Side-chain edits in a minibinder against a DUF3024 domain

A tryptophan on a beta strand of the DUF3024 domain-containing protein from Burkholderiales offers a binder both a broad ring to pack against and a backbone open to hydrogen bonding. Around it lie leucines, a histidine and another tryptophan, forming the site for a 67-residue helical minibinder. All structures and outcomes described here are computed predictions, untested by experiment.

Target sequence: MQAAAPDRHDAPARSRVVELDGARIRRALRERRRYRYVQPRVRRLGLGWLVSSPNCSRNIDPLGGEIPVAWLVPASHGCWLLHAHDHAQGCWVLKAAGVTLAQALQQVCEDPRREFWP

Starting binder sequence: MEEEFKQAKKDLQGLILAAIKIFFKLKDEGAPQEAVDRITSAFNRLVTAFYRFQKAEEAYNAEARRQ

Here is the predicted structure of the unmutated complex.
């Protein structure tokens, strides 16, 4: 009877956000303050989305290459977790939790402390 | 080796999901900040481990293709 109804009510907004999340992330990154002369990459990784970028400044890797910038993980109820990569220690550090995707992307793009785009 | 990497990543994802659930439940219950901080530390380490397994798998596959 209701073949399509359960997915609509169980998590309709969450499902559409997940299906469109890559596009939202790529679009929002156009407004980043730094690293605008290179094209960041957005790909699925595990339960979330990895943002990486060419290291054209070579301040992280003298040979250039690609550096991890941010990892955005959806959680229940439309909330997200945002991680930055600590390049000196080689670890991911949670920077925001319980935020919307838009709020997480604003932090990545504005990056006032240079935690994402060194 | 492919199946071992796949299983390890699956297990880590399960632990990451569990840590996320615990983190939000602790916040909702108003748990002591120390408990929240310790779960956050464990979560950061799980996420880092998952990423490192992914990078190790990529390195293994790149070398295996050369041989």
């Amino acid at each position: 009877m209701q073949a399509a109804a359960p997915d609509r009510h169980d998590a309709p907004a969450r499902s559409r956000v997940v299906e469109l999340d890559g596009a939202r992330i790529r679009r929002a990154l156009r407004e980043r303050r730094r690293y605008r002369y290179v094209q960041p990459r957005v790909r699925r990784l595990g339960l979330g989305w990895l943002v990486s970028s060419p290291n054209c400044s070579r301040n992280i890797d003298p040979l250039g290459g690609e550096i991890p910038v941010a990892w955005l993980v959806p959680a229940s109820h439309g909330c997200w977790l945002l991680h930055a990569h600590d390049h000196a220690q080689g670890c991911w550090v949670l920077k925001a939790a319980g935020v919307t995707l838009a709020q997480a992307l604003q932090q990545v793009c504005e990056d006032p402390r240079r935690e994402f785009w060194p | 080796m492919e199946e071992e990497f796949k299983q390890a990543k699956k297990d880590l994802q399960g632990l990451i999901l569990a840590a996320i659930k615990i983190f939000f439940k602790l916040k909702d219950e108003g748990a002591p900040q120390e408990a929240v901080d310790r779960i956050t530390s464990a979560f950061n380490r799980l996420v880092t481990a998952f990423y490192r397994f992914q990078k190790a798998e990529e390195a293994y596959n790149a070398e295996a293709r050369r041989q």

The binder's second helix lies along the target's strands, meeting that tryptophan, Trp92, and reaching from Leu94 to Arg43. Its first helix touches the target's Leu47, Leu81, Ala97 and Gly98. Each round edits the running best, initially the starting design.

Round 1 makes the edit Phe24Tyr in the first helix, and predicted affinity is lower. The phenylalanine rests against the target's Gly98, whereas the tyrosine hydrogen-bonds to that residue's backbone and packs against Ala75. The new bond may not repay the cost of stripping water from the hydroxyl, and Phe24 stays.

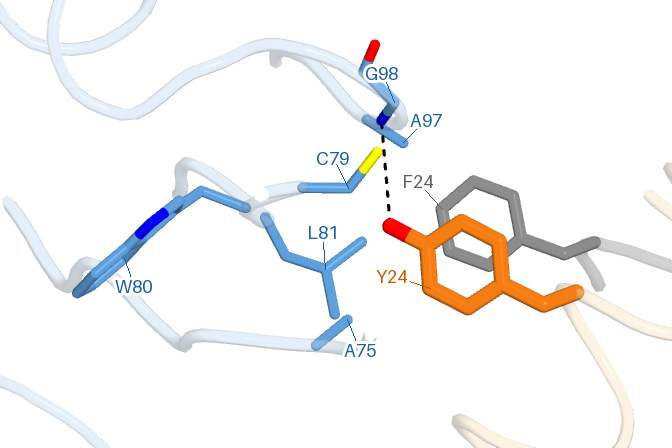
Phe24Tyr, with the old side chain in gray, the new one in orange and target residues, including Ala75 and Gly98, in blue. Here and below, any dashes link polar atoms that lie close in one sampled model; only those that persist from model to model count as bonds in the text.

In round 2, Gln13Phe/Thr40Phe/Arg52Tyr scores far below the running best. Originally, Gln13 touches the target's Leu47, Thr40 touches Leu94, and Arg52 hydrogen-bonds to the Gly90 backbone. The variant has no reliable modelled placement, so although the rings may be too bulky, the loss cannot be assigned to any one of them.

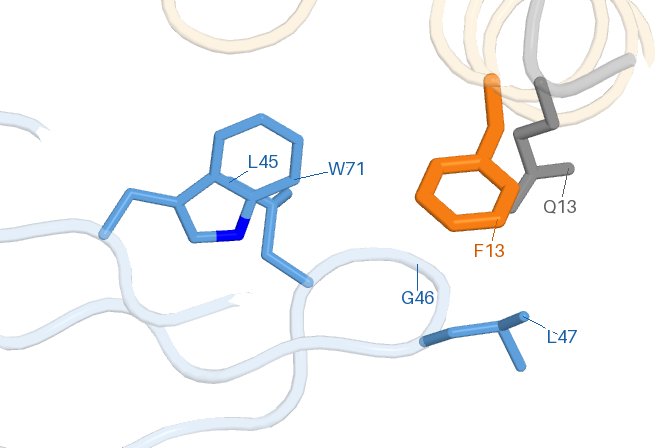
Gln13Phe beside the target's Leu45, Gly46, Leu47 and Trp71.

Round 3 combines Phe23Leu/Thr48Phe, and predicted affinity is much lower. Phe23 normally meets the target's Ala97, while Thr48 lies against Cys91 and hydrogen-bonds to the Trp92 backbone. A phenylalanine side chain cannot make that bond, which may contribute, but the variant's binding mode is uncertain.

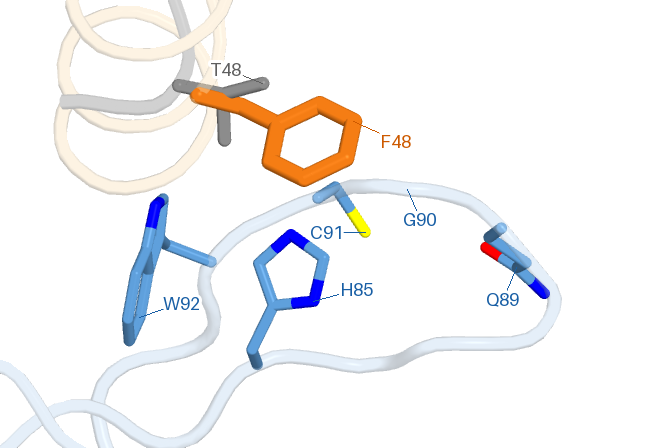
Thr48Phe, laid onto the earlier design's pose, near the target's Cys91 and Trp92.

Round 4 tests Glu58Gln, which scores far below the running best. Glu58, in the second helix, forms a salt bridge with the target's Arg43. Glutamine has nearly the same shape without the charge, so although no dependable complex emerges, the comparison suggests that the charge pair helps anchor this end of the helix.

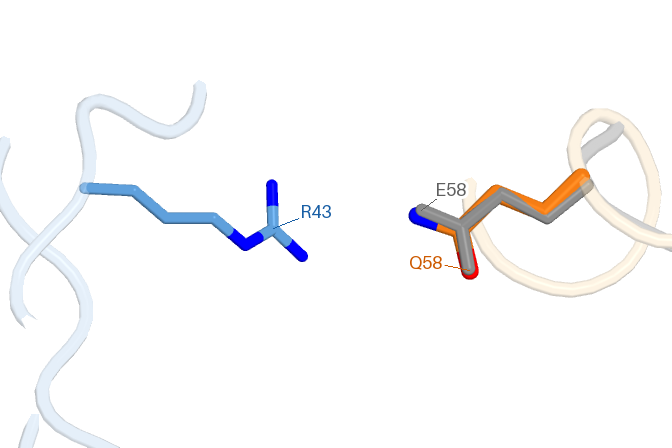
Glu58Gln, superimposed on the earlier pose, with the target's Arg43.

With Gln13Arg/Tyr51Phe in round 5, predicted affinity is far lower. One edit puts a positive charge beside the target's Leu47. The other takes the hydroxyl from a ring nestled among the target's Leu45, Pro68, Trp71 and Trp92. The variant cannot be positioned with confidence, and either edit could be responsible.

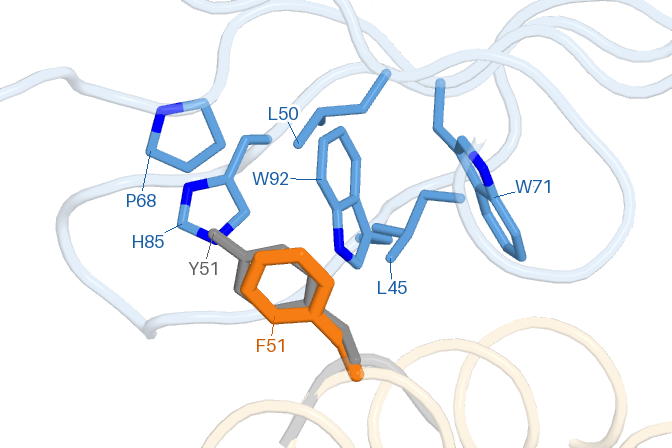
Tyr51Phe among the target's Leu45, Pro68, Trp71 and Trp92.

Round 6 introduces Asn44Ile/Tyr51Leu and scores far below the running best. Asn44 touches the target's Val93 and hydrogen-bonds to the Leu94 backbone. Isoleucine lacks the amide for such a bond, and leucine at 51 offers the tryptophans less surface. Both losses are plausible causes, though there is no trustworthy structure to check.

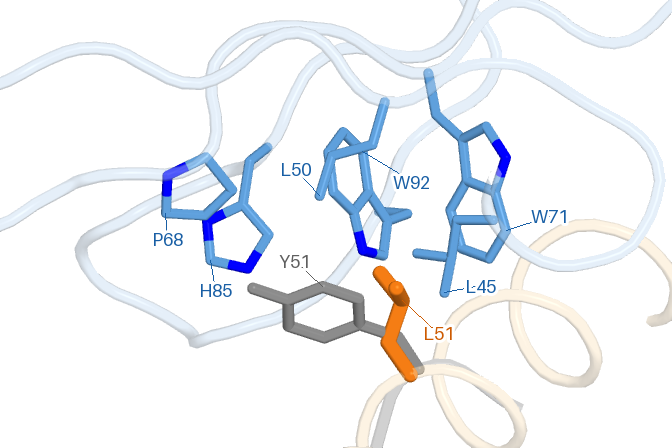
Tyr51Leu, placed on the earlier pose, near the target's Trp71 and Trp92.

Round 7 takes Phe23Leu alone, and predicted affinity is lower. The ring that covers the target's Ala97 gives way to a smaller, branched group, and the docking becomes uncertain. Hydrophobic character alone seems insufficient here. The drop is milder than in round 3, which suggests that Thr48Phe does additional harm there.

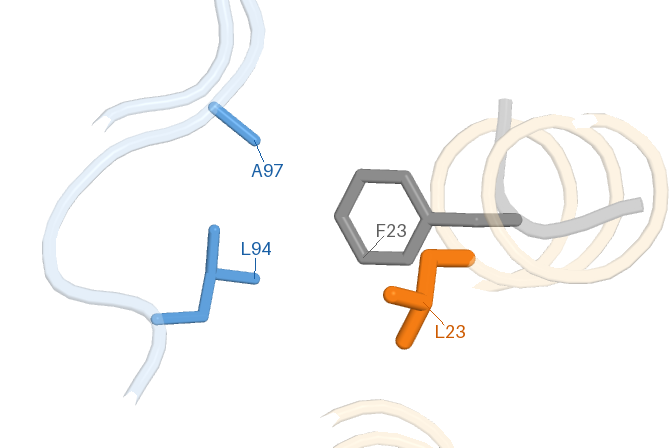
Phe23Leu next to the target's Leu94 and Ala97.

In round 8, Asn44Leu/Phe50Arg gives a much lower predicted affinity. Leucine cannot reproduce the side-chain bond from Asn44 to the target's backbone, and arginine brings a charge where Phe50 lies against the target's Leu45, Gly46 and Trp71. Each could be a chemical mismatch, but their effects are not separated and the complex is poorly defined.

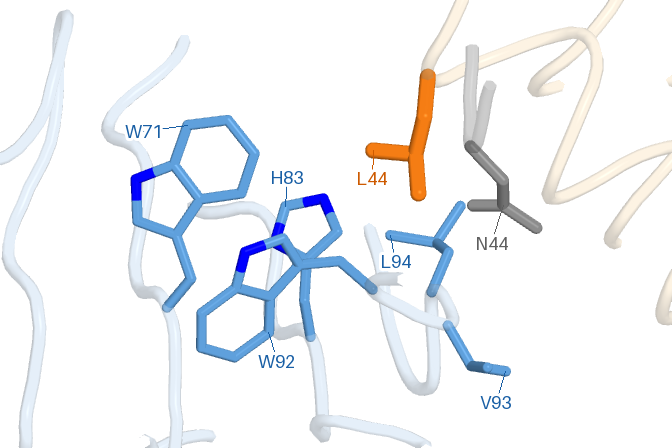
Asn44Leu alongside the target's Trp92, Val93 and Leu94.

Round 9 edits the first helix with Ile20Met/Phe23Ser, which scores far below the running best. Ile20 contacts the target's Leu81, and Phe23 its Ala97. A flexible methionine and a small polar serine may loosen this nonpolar patch, although no clear binding mode shows how. The starting design remains the running best.

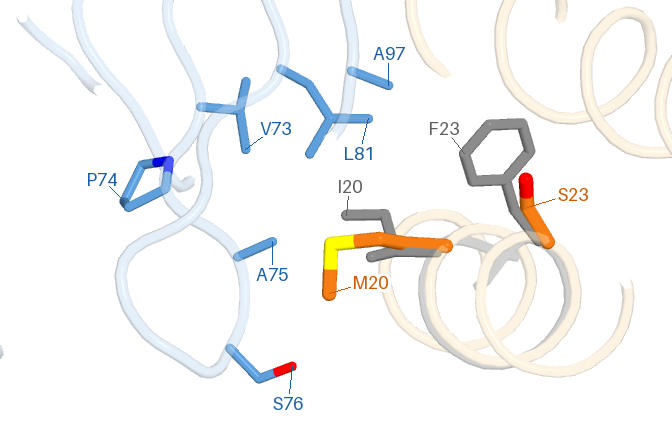
Ile20Met/Phe23Ser, overlaid on the earlier pose, with the target's Val73, Leu81 and Ala97.

Round 10 makes the edit Phe43Tyr, and predicted affinity is much higher. This second-helix ring keeps its packing against the target's Leu81, His83 and Leu94, and gains a hydrogen bond to His83. The hydroxyl probably helps because it finds a partner while the ring retains its neighbours, whereas the same substitution at position 24 shifts the packing. This variant becomes the running best.

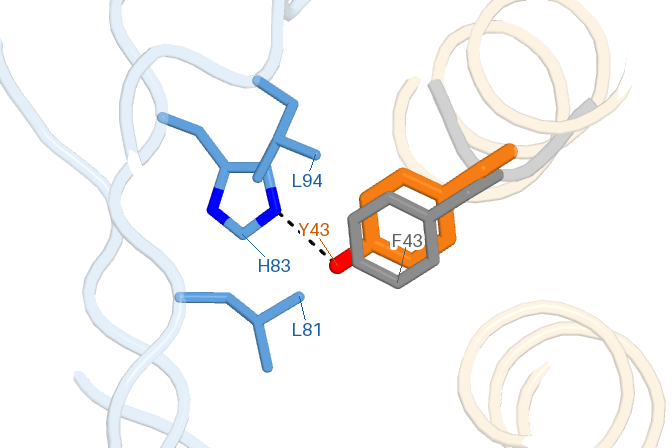
Phe43Tyr with the target's Leu81, His83 and Leu94.

In round 11, Lys21Glu/Thr40Gly/Asn44Met scores below the new running best. Position 21 has no persistent target contact in either form. Glycine gives up the contact of Thr40 with the target's Leu94, and methionine touches Val93 and Leu94 but lacks the backbone hydrogen bond. The binder's Tyr43 also loses touch with Leu94, so a poorer fit around that leucine is a likely explanation.

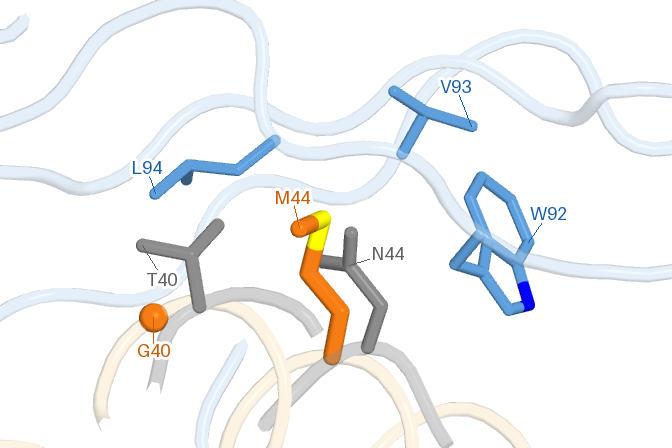
Thr40Gly/Asn44Met beside the target's Trp92, Val93 and Leu94.

Round 12 tries Tyr43Met/Asn44Tyr, and predicted affinity is far lower. Methionine removes the ring and hydroxyl that engage the target's His83, while a bulky tyrosine replaces the short amide bonded to the Leu94 backbone. No convincing complex is found, perhaps because adjacent anchors are disturbed together.

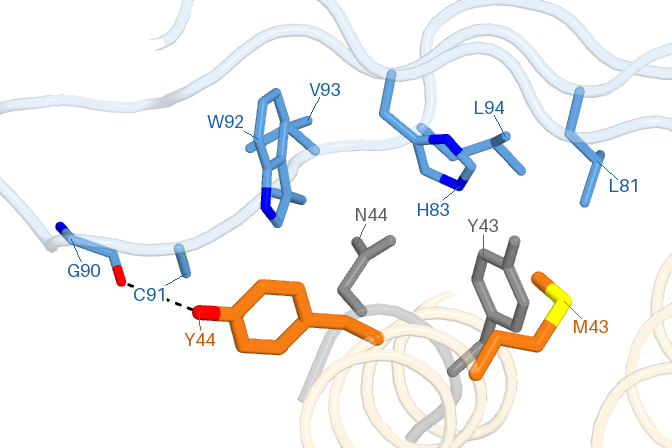
Tyr43Met/Asn44Tyr near the target's Leu81, His83, Val93 and Leu94.

The edits of round 13, Leu17Ala/Phe24Val/Tyr51Trp, together score below the running best. Alanine only grazes the target's Leu47, and valine leaves Gly98 for a faint contact with Ser76. The new tryptophan keeps the target's Leu45, Pro68 and Trp92 and reaches Leu50 and His85, but loses Trp71. Elsewhere, the binder's Gln13 gains contact with Gly46, and its Arg52 bonds to the Gln89 backbone. These additions apparently fail to offset the lost packing, and the edits are set aside.

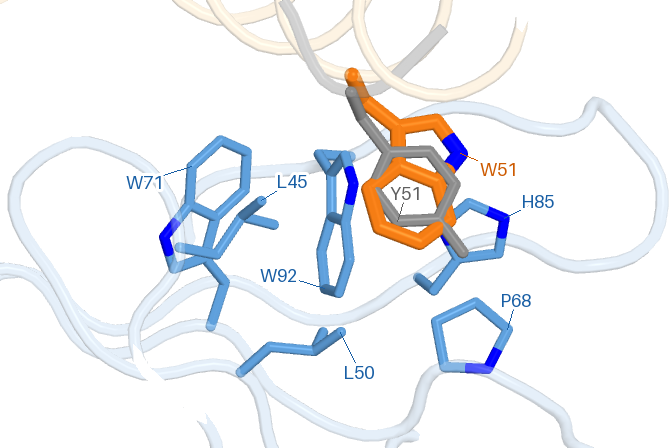
Tyr51Trp amid the target's Leu45, Leu50, Pro68, Trp71, His85 and Trp92.

Round 14 pairs Gln13Asn/Phe53Val, and predicted affinity is higher. In the Tyr43 design, Gln13 only brushes the target's loop at Gly46 and Leu47. The shorter asparagine settles against Leu47, as does the binder's Ile16. Position 53 makes no lasting target contact before or after. A closer fit to the loop may explain the gain, though an indirect effect of Val53 is possible. Both edits are carried forward.

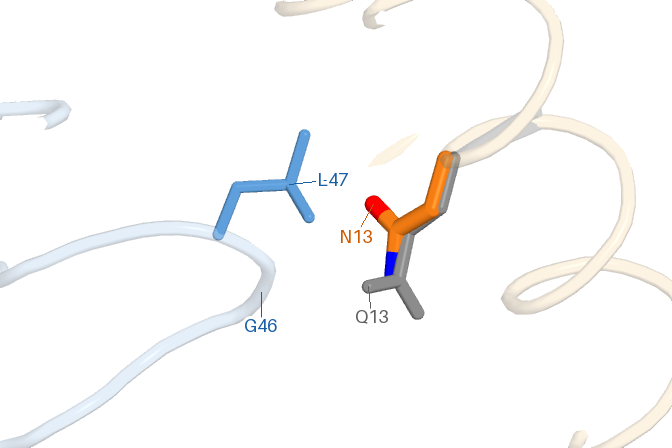
Gln13Asn at the target's Gly46 and Leu47.

In round 15, Asn13Asp/Leu17Val/Val47Met scores above the running best. Positions 13 and 17 both stay in contact with the target's Leu47. On the second helix, the binder's Met47 keeps the valine's contact with Trp71 and trades Trp92 for His83, perhaps filling the space beside the histidine. The binder's Phe24 also reaches Leu81, while its Lys55 comes close to the target's Arg43, a potentially repulsive pairing. No edit can be credited alone, and all three enter the running best.

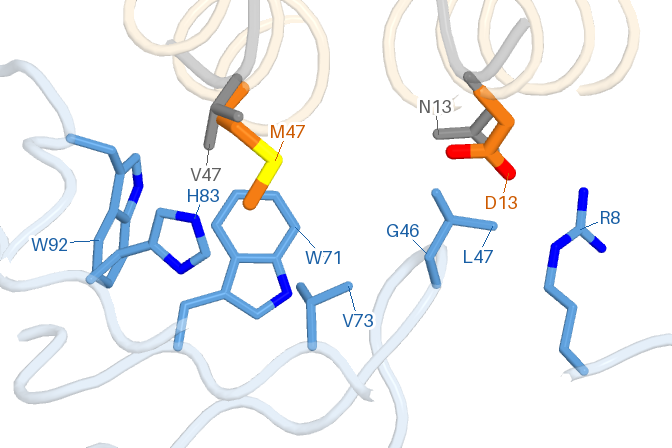
Asn13Asp/Val47Met with the target's Leu47, Trp71, His83 and Trp92.

Round 16 applies Tyr51Lys/Arg52Leu, and predicted affinity is much lower. Tyr51 sits among the target's Leu45, Leu50, Pro68, Trp71 and Trp92, a nonpolar setting that probably suits lysine poorly. Leucine also lacks the polar group with which Arg52 can bond to the Gly90 backbone. The variant's placement is unresolved, and neither edit is kept.

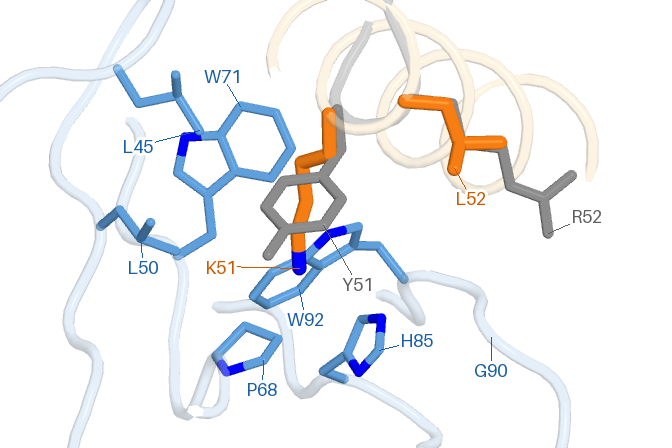
Tyr51Lys/Arg52Leu, laid onto the earlier pose, near the target's Trp71, Gly90 and Trp92.

The best design overall is that of round 15. It differs from the start by Gln13Asp/Leu17Val/Phe43Tyr/Val47Met/Phe53Val, and has a confidently modelled interface and a far higher predicted affinity.

Final binder sequence: MEEEFKQAKKDLDGLIVAAIKIFFKLKDEGAPQEAVDRITSAYNRLMTAFYRVQKAEEAYNAEARRQ

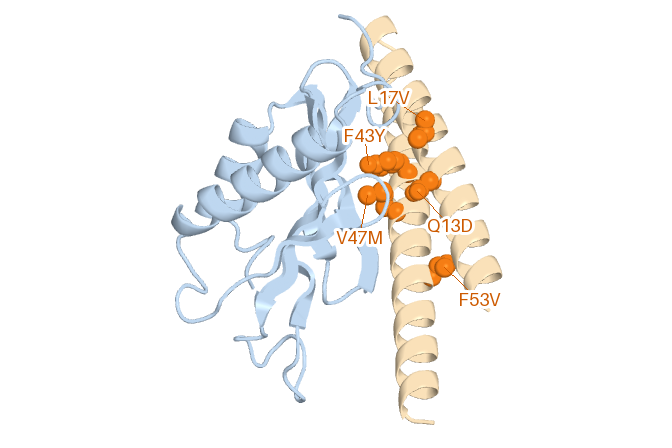
The whole final complex, with the target in pale blue, the binder in pale orange and side chains that differ from the start as orange spheres.

For this target, the predictions favor a second helix that combines nonpolar packing with well-placed polar groups. The clearest preferences, each resting on a single edit, are tyrosine at 43 to bond with the target's His83 and a negative charge at 58 to pair with its Arg43. Combined edits suggest, less firmly, methionine at 47, Phe50 and Tyr51 against the target's Leu45 and Trp71, and Asn44, Thr48 and Arg52 to hydrogen-bond along its backbone from Leu94 to Gly90.

On the first helix, the predictions favor phenylalanine at 23 and 24, with Ile20 retained against the target's Leu81 and compact side chains at 13 and 17 beside its Leu47. They weigh against shrinking Phe23, adding a hydroxyl to Phe24 or neutralizing Glu58. More tentatively, they also weigh against putting charges at 50 or 51, or replacing the backbone-bonding residues with nonpolar or aromatic ones.